# Varying a minibinder against a mitochondrial single-stranded DNA-binding protein

An isoleucine projects from a strand of the target, part of a nonpolar patch with polar and charged neighbours. The target is single-stranded DNA-binding protein 1-A from the mitochondria of Xenopus laevis.

Target sequence: STDSVILERSINKVQLLGRVGQDPVMRQAEGKNPVTIFSLATNELWRSGESETFHTAGDVNQKTTWHRISVFRPGLRDVAYQHVKKGARLLVEGKIDYGEYTDKNNVRRQATTIIADNIIFLSDLRDKL

Starting binder: NLERRWSPEEKQAALGRYQSAIRILQEFGGTRAEFEAVRAQARLKPPSVAERLERFLEAALAQ

All structures and binding effects described here were computed, and none was measured.

The binder met the target with two helices. Its first helix carried Y18, which lay against that isoleucine, I120, while its second reached target R89, F121 and L122. Each mutant was made from the current lead, initially the starting binder, and compared with it.

## E34->F/Q41->I

Binder E34 formed a salt bridge with target R89 and touched L122, while binder Q41 lay against target F121 and hydrogen-bonded to its backbone. The predicted effect of replacing both was negative. The mutant could not be placed reliably; losing either polar contact may have contributed.

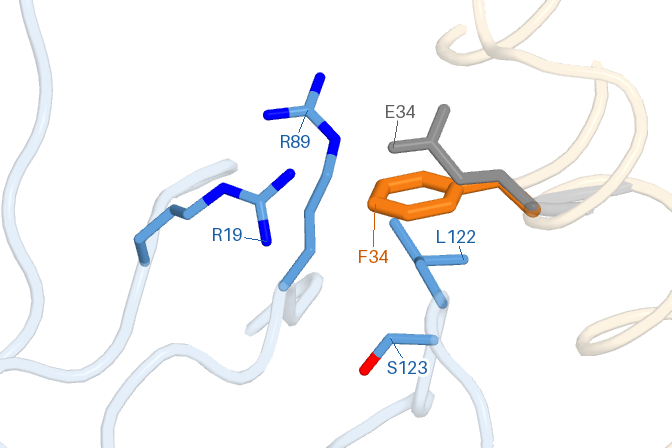
E34->F overlaid on the earlier pose near target R89 and L122, with the old side chain gray, the new one orange and target residues blue. Throughout, dashed lines are the polar contacts of just the one model drawn; only those that persist from model to model count as bonds in the text.

## S20->A/E34->M

Binder S20 hydrogen-bonded to target Q15, and binder E34 paired with target R89. Changing them together was predicted to be harmful. No dependable binding mode emerged. Neither new side chain could make those bonds, but their separate costs were unknown.

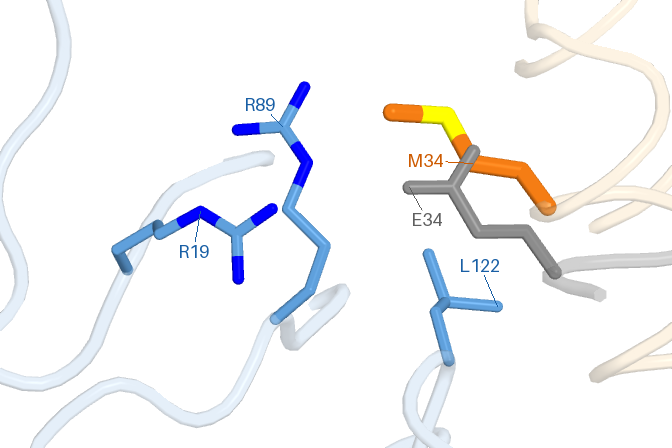
E34->M beside target R19, R89 and L122.

## S20->R

This change exchanged only the serine bonded to target Q15. Its predicted effect was positive, and the mutant became the current lead. Binder R20 formed a salt bridge with target E93, and binder A21 gained contact with target I120. Arginine probably helped by reaching a complementary charge beyond serine's range.

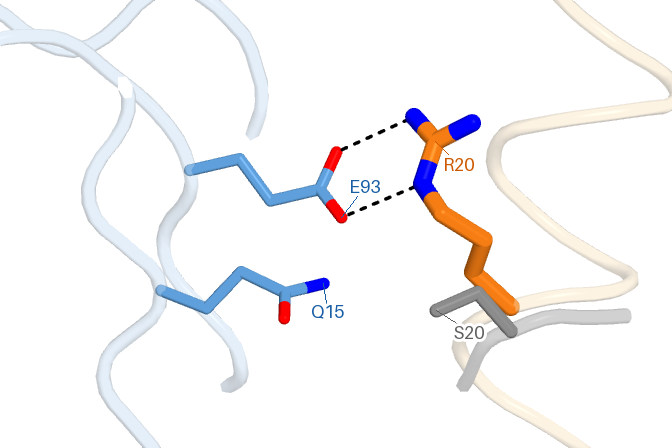
S20->R with target Q15 and E93.

## I24->V/Q41->A

Binder I24 rested on target L91, while binder Q41 bonded to target F121 and also touched L129. Shortening both was predicted to be harmless, though no improvement, so the current lead stayed. V24 still reached L91, but A41 made no lasting contact. The glutamine's bond appeared dispensable, unless the valine offset its loss.

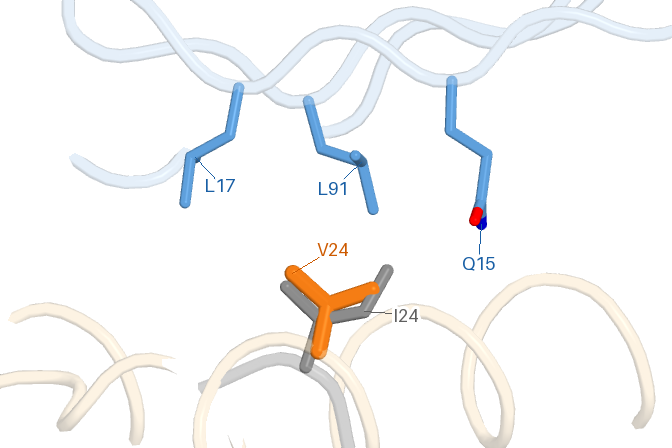
I24->V near target Q15, L17 and L91.

## E34->R

Here the binder glutamate that paired with target R89 and touched L122 had its charge reversed. The predicted effect was strongly negative. The binder's position became uncertain, plausibly because an attraction to R89 had become a repulsion.

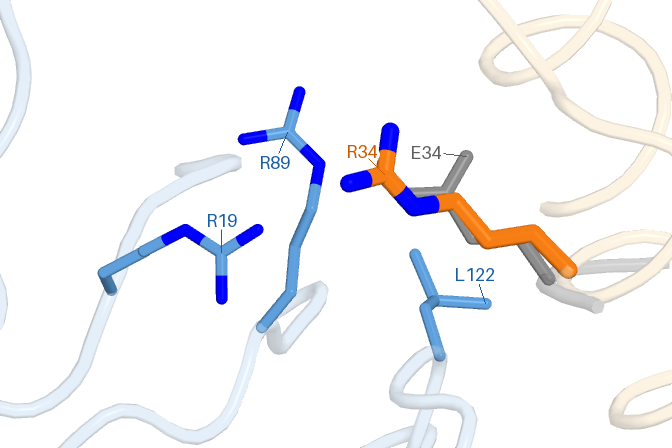
E34->R alongside target R19, R89 and L122.

## E34->A

Alanine trimmed away the same acidic partner of target R89 without adding a charge. This was predicted to be very harmful, and no reliable complex emerged. Repulsion could not explain this result, suggesting that the glutamate's own contacts mattered.

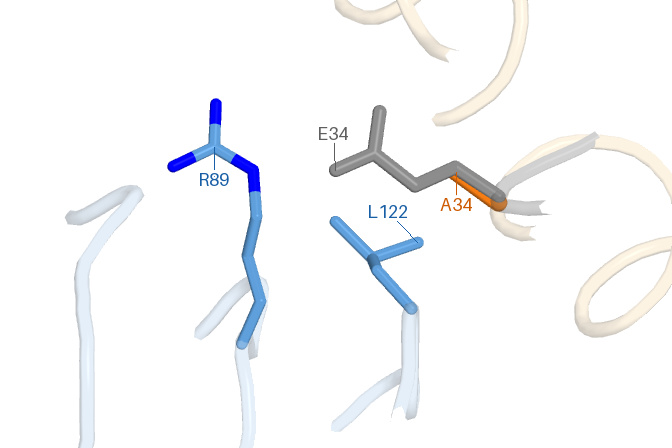
E34->A superimposed on the earlier pose, with target R89 and L122.

## I24->M

Binder I24, seated on target L91, became a longer, more flexible methionine. The change was predicted to be harmful. M24 touched target L17 as well as L91, so the contacts alone did not explain the result. Holding a flexible chain still may have cost more than the added contact returned.

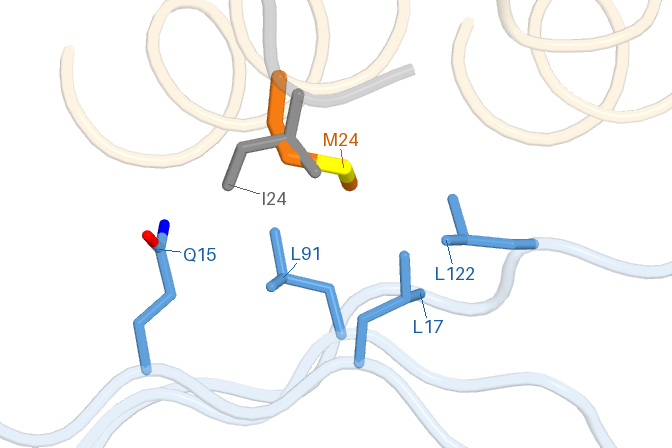
I24->M among target Q15, L17, L91 and L122.

## A21->I/E34->I

Isoleucines replaced binder A21, which touched target I120, and binder E34, the partner of target R89. Together they had a strongly negative predicted effect. The mutant had no well-defined placement. Crowding at position 21 and loss of the salt bridge were both plausible causes.

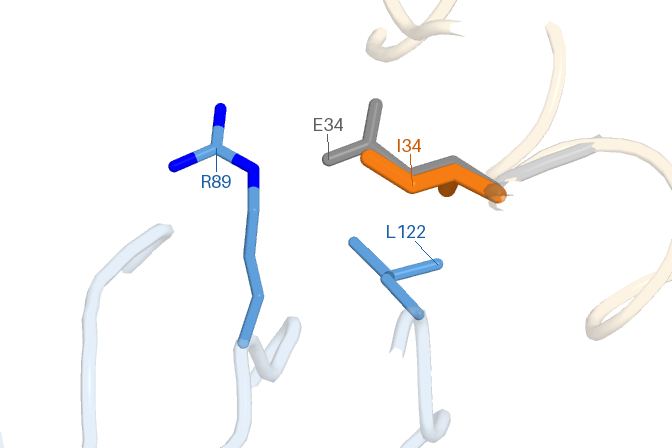
E34->I laid over the earlier pose beside target R89 and L122.

## Y18->F

Binder Y18 leaned on target I120, and this change removed only its hydroxyl. It was predicted to be helpful and joined R20 in the current lead. F18 kept the same contact, leaving the reason uncertain, although a wholly nonpolar ring may have suited the isoleucine better.

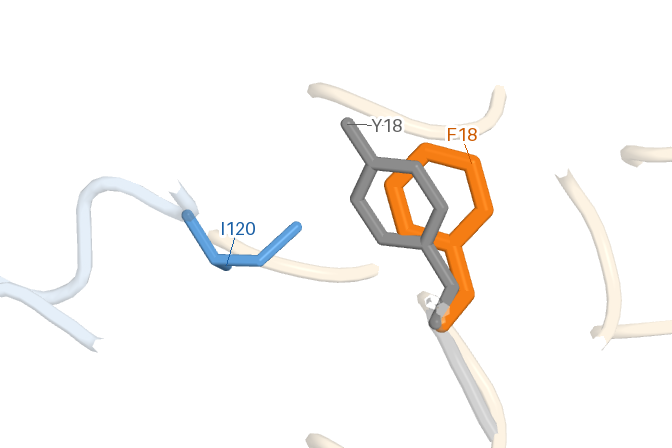
Y18->F against target I120.

## A21->V

Valine added two methyl groups to binder A21, next to target I120. The predicted effect was sharply negative, with no trustworthy arrangement of the two proteins. There was probably too little room for a branched side chain, and valine also favors helices less than alanine does.

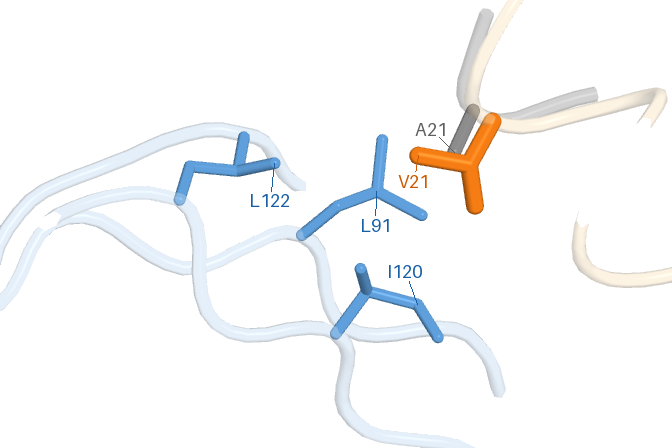
A21->V amid target L91, I120 and L122.

## R17->D

Binder R17 lay along target N118 and hydrogen-bonded to it. Aspartate in its place was predicted to be very harmful. New contacts could not be assigned reliably, but a short acidic side chain might have been repelled by nearby target E93.

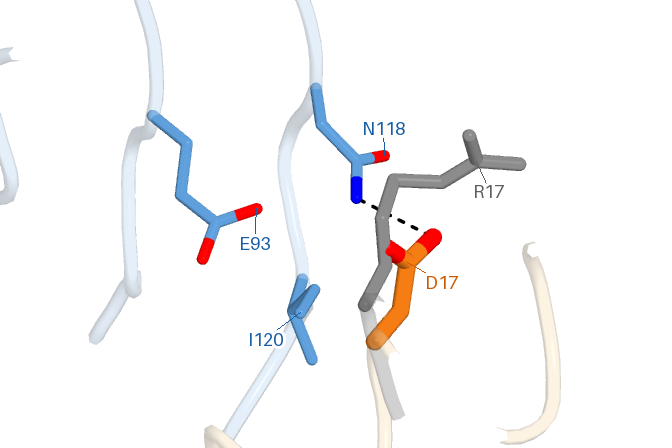
R17->D with target E93, N118 and I120.

## A37->R

Binder A37, which touched target L122, became arginine. The predicted effect was neutral, and the change was not kept. R37 retained that contact and added a salt bridge with target D124. Such pairs can gain little when water already solvates both charges well, as may have happened here.

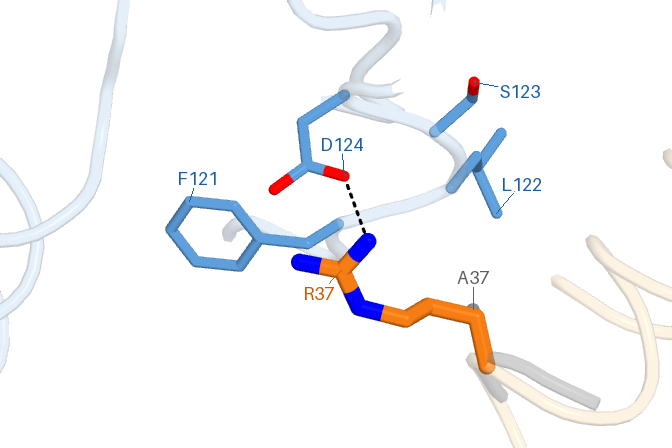
A37->R near target L122, S123 and D124.

## R20->S

This mutant returned binder R20, the partner of target E93, to serine. The predicted effect was strongly negative. S20 regained its hydrogen bond to target Q15, which binder I24 now also touched, but these contacts apparently could not replace the salt bridge.

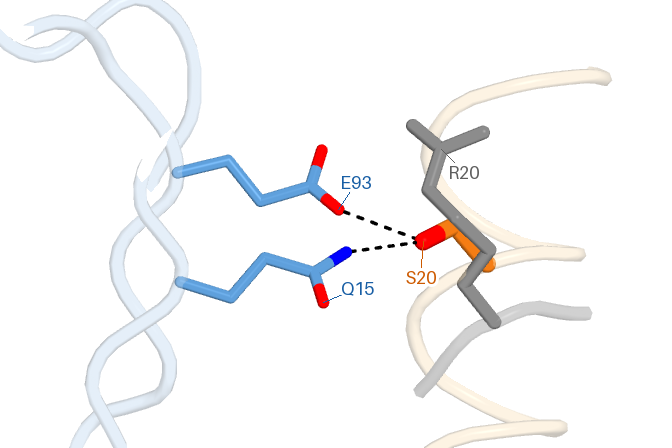
R20->S beside target Q15 and E93.

## Q41->H

Histidine replaced binder Q41, which touched target F121 and bonded to its backbone. The change was predicted to be very harmful. H41 kept both interactions and reached target I120. Elsewhere, binder A37 gained contact with target S123, while binder E34 lost contact with target L122. The ring may have shifted the second helix, though the contacts did not clearly explain so large a penalty.

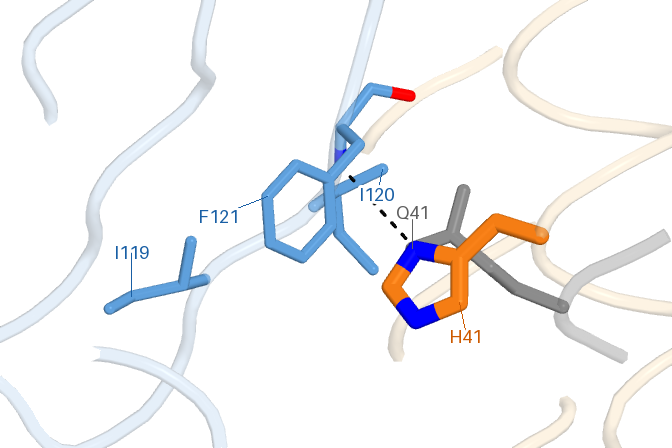
Q41->H next to target I119, I120 and F121.

## F18->M

The ring of binder F18, resting on target I120, gave way to methionine. A strongly negative effect was predicted. M18 only grazed I120, suggesting that a broad, rigid ring covered it better than a slender chain.

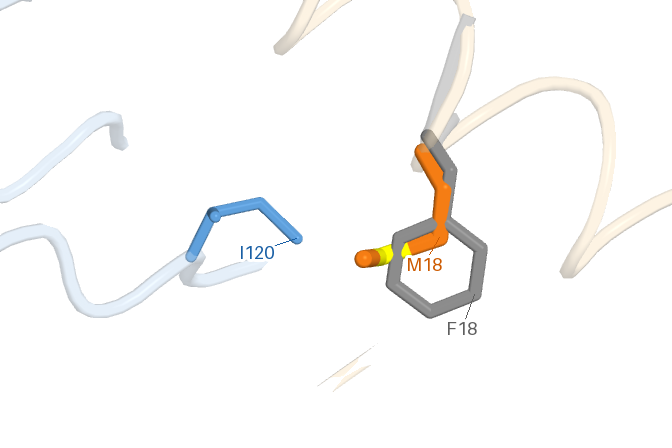
F18->M at target I120.

## R20->Y

Tyrosine took the place of the binder arginine paired with target E93. This was predicted to be highly harmful, and the binding geometry was unresolved. As with serine, the likely problem was the missing positive charge.

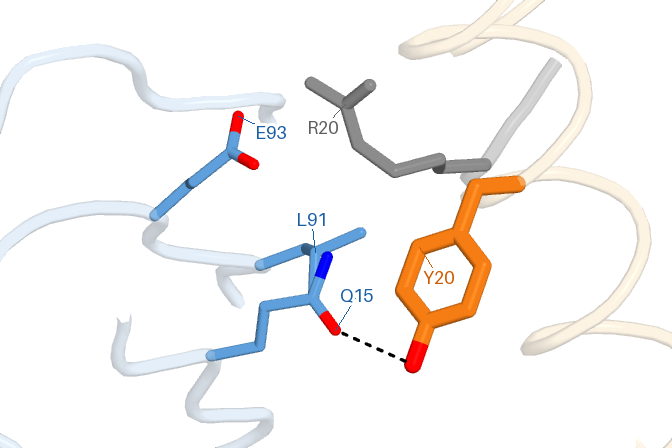
R20->Y near target Q15, L91 and E93.

## R17->H/A21->H

Binder R17 contacted target N118, and binder A21 contacted target I120. Making both histidine had a strongly negative predicted effect. No convincing complex emerged. Crowding at position 21 would fit the earlier valine result, but either change could have contributed.

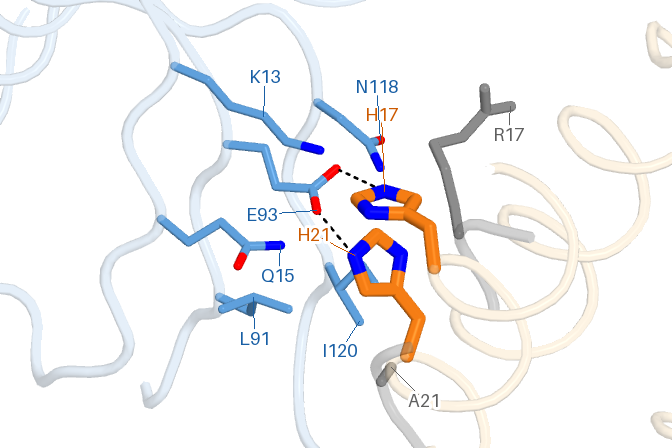
R17->H/A21->H with target residues including E93, N118 and I120.

## R17->V/F28->V

Valines replaced binder R17, bonded to target N118, and binder F28, which lay on target L17. The pair was predicted to be helpful and was carried forward. V17 lost the hydrogen bond but touched both N118 and I120 on the target, while V28 kept contact with target L17. Compact nonpolar side chains may have fitted better, though neither change was tested alone.

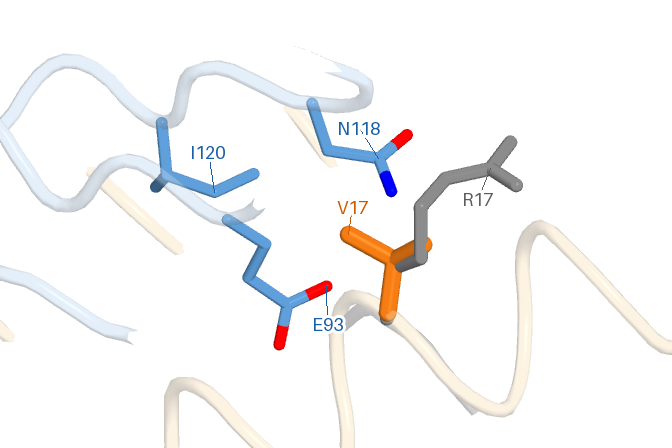
R17->V beside target E93, N118 and I120.

## What the target wants from a binder

The best design overall combined R17->V/Y18->F/S20->R/F28->V. Its predicted binding was far better than the starting binder's, and its interface was modelled with confidence.

Final binder: NLERRWSPEEKQAALGVFQRAIRILQEVGGTRAEFEAVRAQARLKPPSVAERLERFLEAALAQ

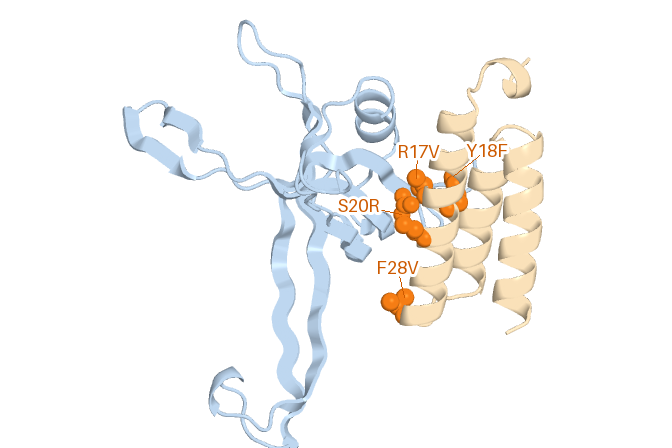
The final complex, with the target pale blue, the binder pale orange and side chains that differ from the start as orange spheres.

The predictions favor a nonpolar interface supported by two salt bridges: binder R20 with target E93, and binder E34 with target R89. They also favor phenylalanine at binder position 18, over target I120, and a small alanine at 21. At binder position 24, over target L91, they prefer isoleucine to methionine, with valine apparently tolerated. Valines at 17 and 28 are supported as a pair. Binder L25 and L44 touched target L122 and L129, respectively, but were never varied.

Binder position 37 accepted alanine or arginine, and 41 accepted glutamine or, alongside V24, alanine. The predictions argue against giving up R20 or E34, enlarging A21, removing the ring at 18, or placing aspartate at 17 or histidine at 41. They reward a side chain's fit and charge more reliably than extra contacts.